# Fitting a nanobody to the aromatic face of a monooxygenase

Aromatic rings on a helix pose a double problem for a binder: it has to cover their greasy faces while also satisfying the polar groups around them. This site, on an antibiotic biosynthesis monooxygenase from Enterobacterales, combined helical tyrosines, phenylalanines and threonines with an arginine and a largely nonpolar patch of strands.

The target sequence: MTHPHGMLFVATNVAAEDEADFNQWYDHEHVAERVAIDGFLSGTRYQALDAERKYLGLYETRSLETFTSADYYAAFTRQTPWSVKNLERMITPVHRVCAITQQHGQGSGSHLAVLTL

The starting nanobody (VHH): QVQLQESGGGLVQAGGSLRLSCAASGSTISTYDLGWYRQAPGKEREFVAAIETDGSTTYADSVKGRFTISRDNAKNTVYLQMNSLKPEDTAVYYCAVLRIPMGTVKYWGQGTQVTVSS

The predicted pose of the binder on its target:
Amino acid sequence: MTHPHGMLFVATNVAAEDEADFNQWYDHEHVAERVAIDGFLSGTRYQALDAERKYLGLYETRSLETFTSADYYAAFTRQTPWSVKNLERMITPVHRVCAITQQHGQGSGSHLAVLTL
Amino acid sequence: QVQLQESGGGLVQAGGSLRLSCAASGSTISTYDLGWYRQAPGKEREFVAAIETDGSTTYADSVKGRFTISRDNAKNTVYLQMNSLKPEDTAVYYCAVLRIPMGTVKYWGQGTQVTVSS
Repeated sequence: MTHPHGMLFVATNVAAEDEADFNQWYDHEHVAERVAIDGFLSGTRYQALDAERKYLGLYETRSLETFTSADYYAAFTRQTPWSVKNLERMITPVHRVCAITQQHGQGSGSHLAVLTL
Repeated sequence: QVQLQESGGGLVQAGGSLRLSCAASGSTISTYDLGWYRQAPGKEREFVAAIETDGSTTYADSVKGRFTISRDNAKNTVYLQMNSLKPEDTAVYYCAVLRIPMGTVKYWGQGTQVTVSS
């Protein structure tokens, strides 16, 4: 029996004056740090064309249990000063932990539509 | 703003037990996920246990079966029951408010020393 993969959905706004450093941090350090945690498989960022929150991060994991694993919790104390600064800049962030129960097709495009049913 | 204060540390013989308490002030803990970390001299701070708002718990392998984390939302307090203590459990113990989906600690406590003598 295989378990469904997990996904972490993170959406946030950031003040305009902080965007440049926030994006440098997220693109060049933070995604890689998360994907290095045992159980994280990938991480992808999106910038909104039409959404309440301008920035979205999606991480795929081996299962939902990744998010309650000791390896995950151990990583909480390994943040750089750059991460401390930028995590505090998030405005009204939304986090969702999900199981991927269905997946159809392969590949990826340049655009993402997110629908809540 | 949440302030966290640990208590219950001390000197104990190997095989003994201690119960740590962490009292929160400034806000209720009922909506927070909580954890215990520890730091031995000259070592990095390491994960010990976590408890989520729904009561689900997770333990480091080194303490599983010996330590129990619990919470009392009415008293705004998180606990760590430590049984079968070993000299390698000697450390300063910190409670923490966790931001689990963000993978970070939001607030740290002041720490309480636990010393396990052989």

All structures and binding effects described here came from computation rather than measurement. Numbering is sequential along each chain, not an antibody scheme, and residues belong to the binder unless labelled as the target's.

In the starting model, Phe47, Ala50, Thr58, Leu98 and Ile100 gathered around target Tyr73, while framework residues Tyr37 and Trp108 met target Thr77. The third binding loop, CDR3, reached toward target His95 and used its backbone to hydrogen-bond with target Arg34 and Tyr72. At each step, a script edited the best design so far, called the parent.

## The CDR3 backbone

With Thr58Ser/Gly103Asp, binding was expected to decrease relative to the parent. Ser58 preserved threonine's hydrogen bond to the backbone of target Thr68 and its contact with target Tyr73. Asp103 formed a salt bridge with target Arg34, lay against target Tyr72 and Phe76, and made a backbone hydrogen bond to target Gln79.

However, glycine's backbone bonds to target Arg34 and Tyr72 disappeared, as did those from Ile100 to target Tyr72 and Met102 to target Arg34. The salt bridge may not have repaid that disruption, though the paired edits prevented assigning blame. Neither was kept.

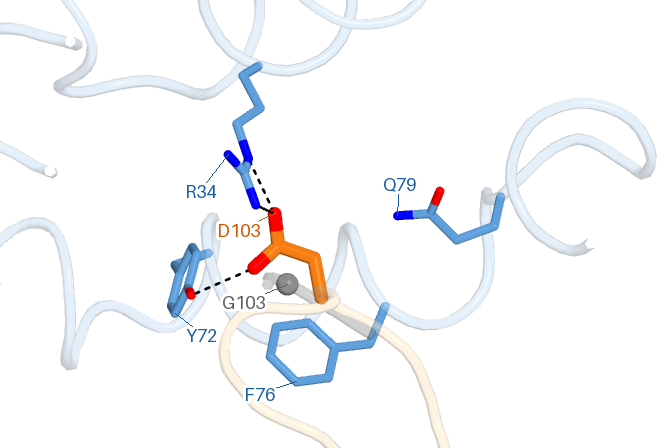
Gly103Asp, with the old side chain in gray, the new one in orange, and target Arg34, Tyr72, Phe76 and Gln79 in blue. In every panel, a dashed line is a polar contact in that particular model; the text goes by what most predictions agree on, which may be fewer bonds.

In terms of predicted binding, Pro101His was neither a gain nor a loss. Proline had touched target His95 and hydrogen-bonded through its backbone to target Tyr72. Histidine reached target His95 and Val97, but both it and Gly103 lacked the backbone bond to target Tyr72. Extra surface contact perhaps offset the polar losses, and the parent stayed.

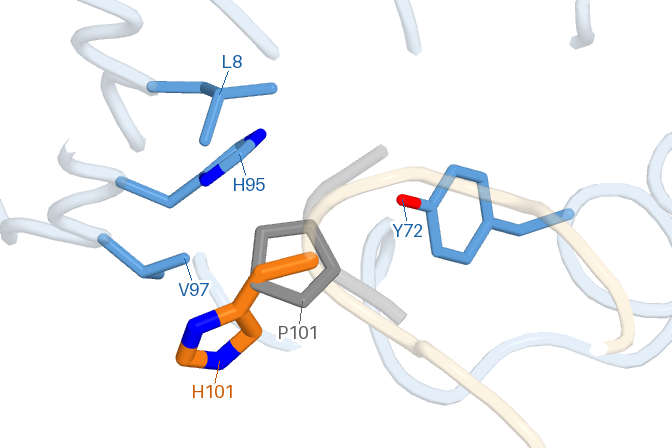
Pro101His beside target Leu8, Tyr72, His95 and Val97.

## CDR2 along the helix

Following Thr58Met, the modelled complex showed impaired binding. Methionine still rested against target Tyr73, but it had no hydroxyl to donate a hydrogen bond to the backbone of target Thr68. Losing that short polar link was the likely cost, and threonine remained.

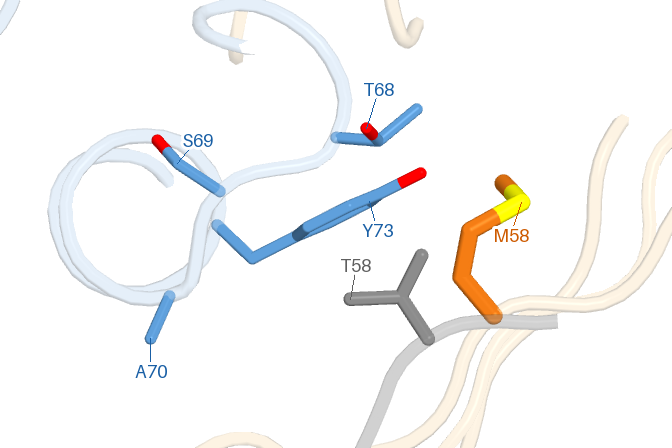
Thr58Met beside target Thr68, Ser69, Ala70 and Tyr73.

The Glu52Thr variant showed improved predicted binding and became the parent. Both side chains only grazed target Thr68 and Tyr73, although nearby Thr58 gained contact with target Ser69. A carboxylate at the edge of an interface can lose some of its water without finding a partner, so removing the negative charge may have helped. The contacts alone did not establish this.

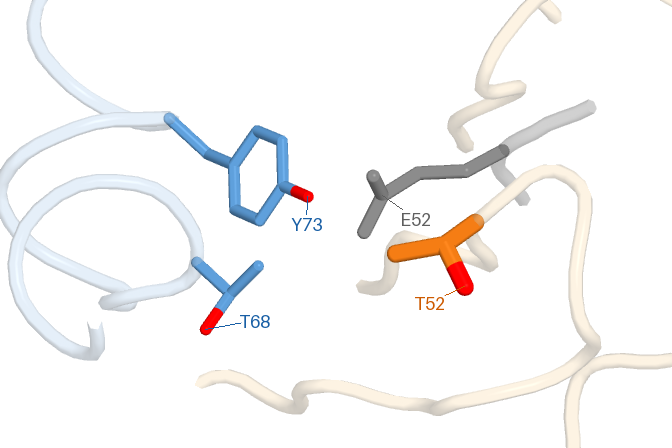
Glu52Thr near target Thr68 and Tyr73.

## The CDR1 loop

Once Thr31Asn was introduced, binding was expected to stay level with the parent. Neither residue held a lasting contact with the target. Elsewhere, Met102 parted from target Leu87 and Thr104 from target Gln79, which suggested that those contacts contributed little. The edit was dropped.

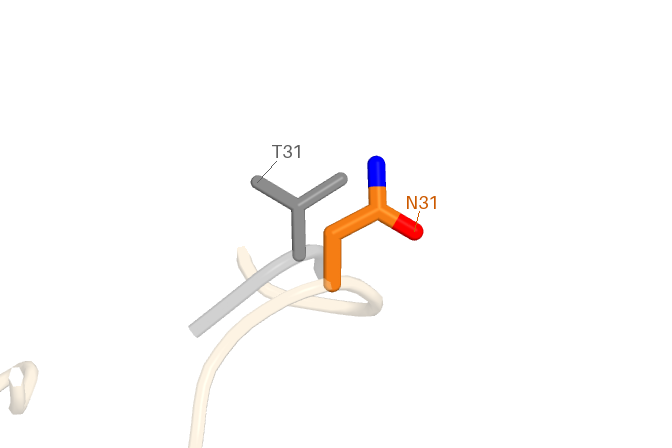
Thr31Asn, with no target residue close enough to draw.

For computed binding, Thr28Ser was neither an advance nor a setback, and it was not carried forward. The edit removed a methyl group and retained a hydroxyl, at a position that made no stable contact with the target before or after.

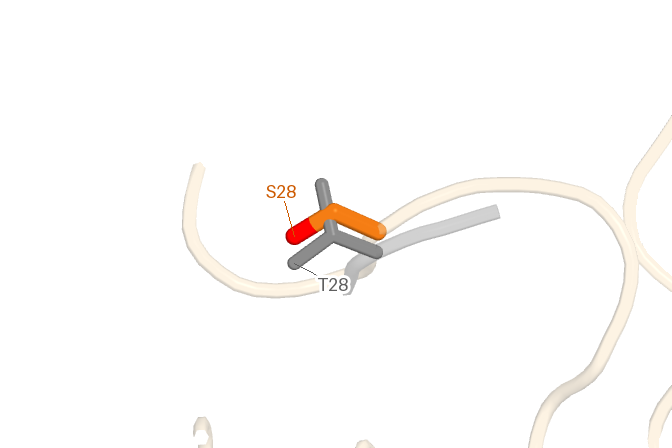
Thr28Ser, with no target residue within drawing range.

## CDR3 against the strands

Following Arg99Asn/Pro101Gly, the complex showed improved binding in the model. Arg99 had only brushed target Phe76, whereas the shorter, neutral Asn99 hydrogen-bonded to target His95. In this parent, Pro101 had sat against target Leu8, His95 and Val97, with a backbone bond to target Tyr72. Glycine merely skimmed that surface.

The surroundings shifted too. Met102 exchanged target Leu87 and His95 for target Val10, and Thr104 left target Gln79. Backbone hydrogen bonds formed from Arg45 to target Thr77 and from Gly103 to target Arg34, the latter present at the start but absent in the parent. Glycine's flexibility may have let the loop settle, but neither edit could be credited alone. Both entered the parent.

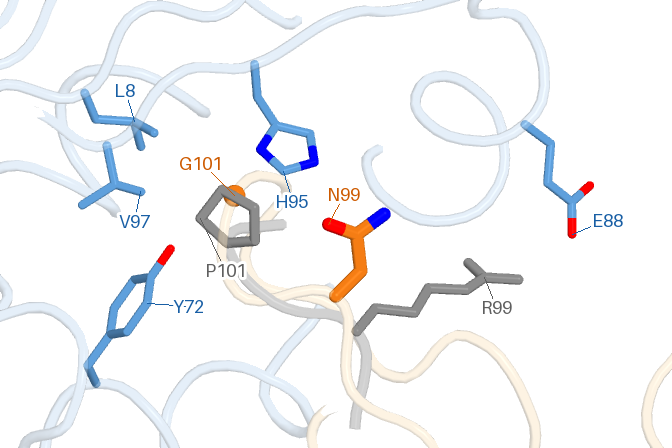
Arg99Asn/Pro101Gly among target Leu8, Tyr72, Glu88, His95 and Val97.

## Around target Tyr73

The Ala50Leu variant showed sharply reduced predicted binding and was discarded. Leucine touched target Tyr73 just as alanine had, but Leu98 lost that ring and Val105 lost target Phe76. The larger side chain probably crowded a space that a methyl group already filled, pushing other binder residues off the helix.

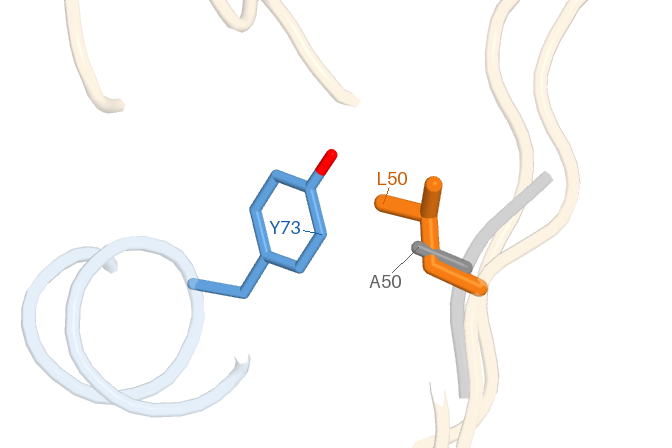
Ala50Leu against target Tyr73.

With Thr52Arg in place, binding was expected to match the parent's. Where threonine had made only glancing contact, arginine lay along target Thr68 and hydrogen-bonded to target Tyr73, while Met102 lost target Val10. The new contacts brought no net benefit, so threonine stayed. Tolerance of so long a side chain hinted that the original glutamate's drawback had been its charge rather than its size.

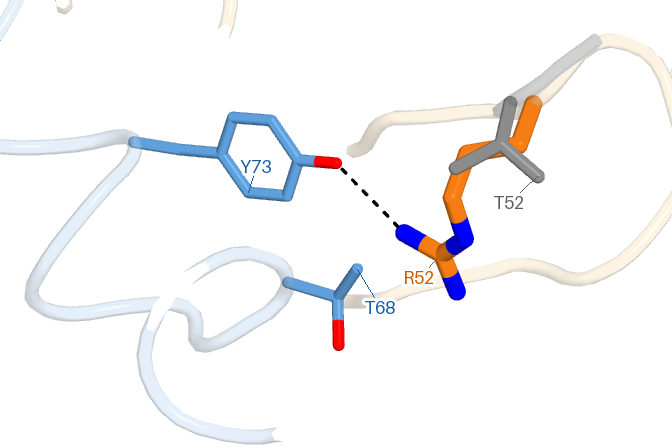
Thr52Arg beside target Thr68 and Tyr73.

## The tip and flank of CDR3

In terms of modelled binding, Ile100Phe/Gly101Ser was a step backward. Phe100 retained the backbone bond to target Tyr72, but met target Val97 where isoleucine had met target Phe76. Ser101 made firmer contact with target His95 than glycine had. Met102 also gained that histidine, and Asp33 hydrogen-bonded to target Tyr73.

In exchange, Met102 lost target Val10 and Met90, and Arg45 lost its backbone bond to target Thr77. The added bulk seemed to have reseated the loop less favorably, though either edit could have been responsible. Both were dropped.

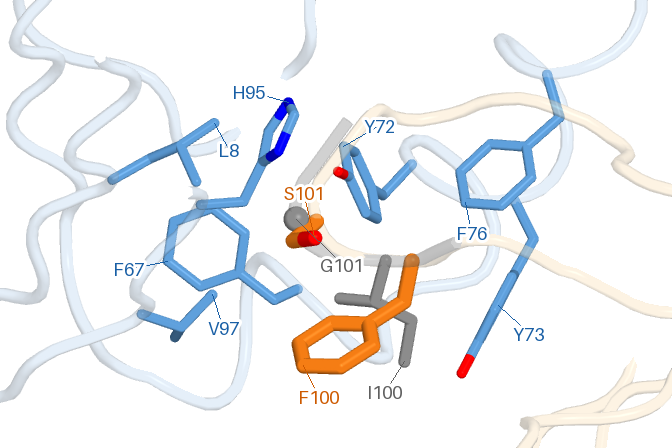
Ile100Phe/Gly101Ser among target Leu8, Phe67, Tyr72, Tyr73, Phe76, His95 and Val97.

After Lys106Asp, the complex showed stronger computed binding, and this variant became the parent. Neither lysine nor aspartate consistently touched the target, so the contacts did not explain the gain. Reversing the charge might have altered longer-range electrostatics or the loop's preferred shape.

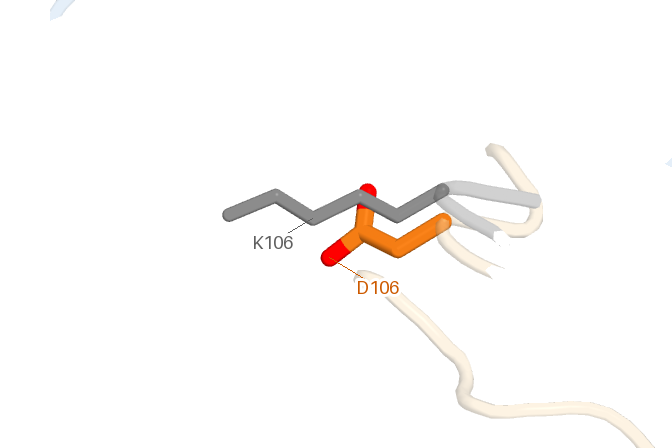
Lys106Asp, with no target residue near enough to show.

## CDR2 and CDR3 across the aromatic face

The Ala50Trp/Thr52Val variant showed greatly reduced predicted binding and was rejected. In the parent, Ala50 had rested on target Tyr73 and Thr52 had grazed the helix. The variant could not be placed reliably on the target, leaving no new contacts to interpret. Crowding by tryptophan would have fitted the Ala50Leu result, but valine's part was unresolved.

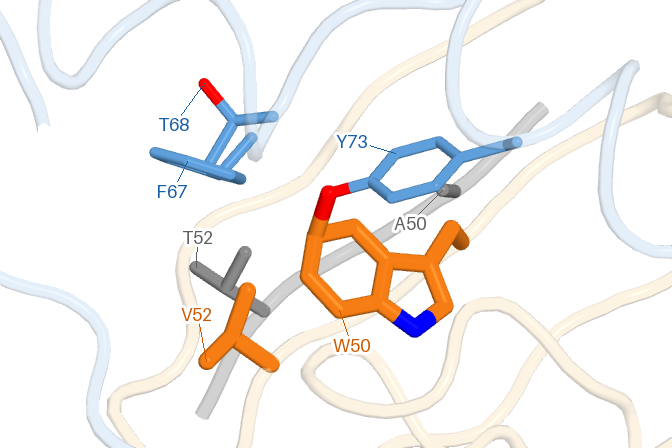
Ala50Trp/Thr52Val with target Phe67, Thr68 and Tyr73.

Once Gly103His was made, binding was expected to fall relative to the parent. Histidine touched target His30, Arg34, Tyr72 and Phe76, and hydrogen-bonded to that arginine. Yet of glycine's backbone bonds to target Arg34, Tyr72 and Gln79, only the last survived, and Met102 lost its own to target Arg34. As with aspartate, a side chain here appeared to win contacts at the backbone's expense. Glycine stayed.

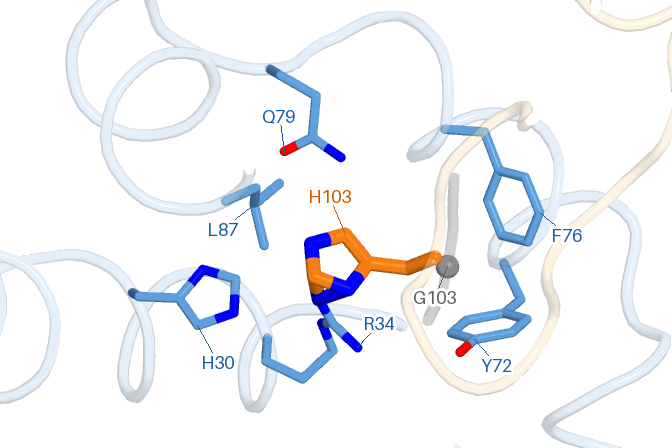
Gly103His among target His30, Arg34, Tyr72, Phe76, Gln79 and Leu87.

For predicted binding, Leu98Ile/Gly101Ala amounted to neither gain nor loss. Ile98 covered target Tyr73 and Phe76 as leucine had, and Ala101 settled against target His95, which glycine had only brushed. Meanwhile, Met102 lost target Pro93, and Gly103 lost its backbone bonds to target Arg34 and Tyr72. The changes may have cancelled out, suggesting that those bonds were not decisive alone. The parent was retained.

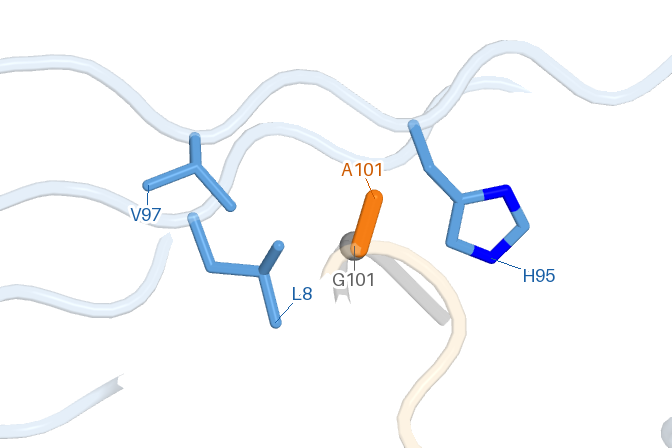
Gly101Ala beside target Leu8, His95 and Val97.

Following Ala50Lys, the modelled complex showed severely impaired binding. Lysine maintained contact with target Tyr73, but Ile100 left target Phe67, Met102 left target Pro93, and Gly103 lost its backbone bond to target Tyr72. Burying a charge could have added a penalty, but size was the explanation shared with leucine and tryptophan. Alanine remained.

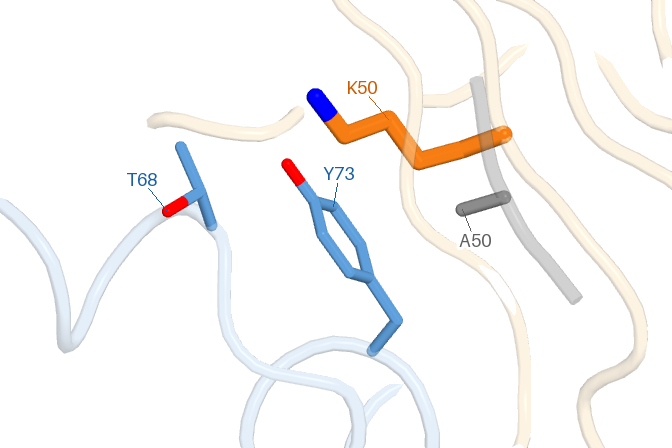
Ala50Lys near target Thr68 and Tyr73.

The Thr58Met variant, now made on the updated parent, showed far weaker predicted binding and was set aside. Methionine matched threonine's contacts with target Ser69, Ala70 and Tyr73 and also leaned on target Thr68, but again it gave up the hydrogen bond to that residue's backbone. Nonpolar contact apparently could not replace the hydroxyl in either background.

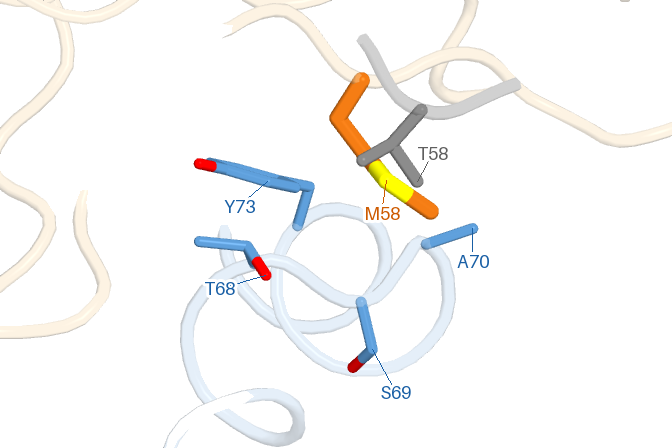
Thr58Met alongside target Thr68, Ser69, Ala70 and Tyr73.

## The whole interface

The best design carried Glu52Thr/Arg99Asn/Pro101Gly/Lys106Asp. It was predicted to bind far better than the starting nanobody, and its interface was modelled with confidence.

Its sequence: QVQLQESGGGLVQAGGSLRLSCAASGSTISTYDLGWYRQAPGKEREFVAAITTDGSTTYADSVKGRFTISRDNAKNTVYLQMNSLKPEDTAVYYCAVLNIGMGTVDYWGQGTQVTVSS

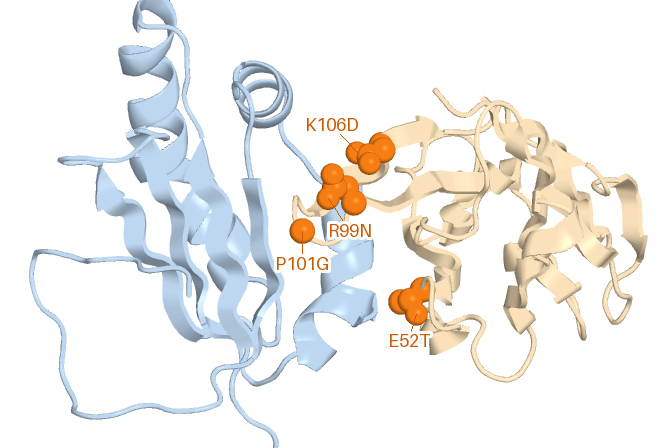
The final complex, with the target in pale blue, the binder in pale orange, and the side chains changed by Glu52Thr/Arg99Asn/Pro101Gly/Lys106Asp as orange spheres.

The predictions favored a close, mostly nonpolar fit around target Tyr73, supplied by Phe47, Ala50, Thr58, Leu98 and Ile100. Leu98 and Val105 covered target Phe76, Tyr37 hydrogen-bonded to the backbone of target Tyr73, and Tyr37, Arg45 and Trp108 engaged target Thr77. Position 50 did best with a very small side chain, and position 58 with a hydroxyl that could reach the backbone of target Thr68.

In CDR3, the models favored glycine at 103, whose backbone bonded to target Arg34, Tyr72 and Gln79, next to a flexible, nonpolar Met102 spread over target Val10, Met90, Pro93 and His95. Asn99 and Gly101 were favored as a pair. At the margins, threonine or arginine suited position 52 better than glutamate, and aspartate was preferred to lysine at 106.

The predictions argued against bulk at 50, methionine at 58, histidine and possibly aspartate at 103, and Phe100 combined with Ser101. On this surface, they favored preserving the close fit and the backbone hydrogen bonds over reaching for more contact with larger side chains.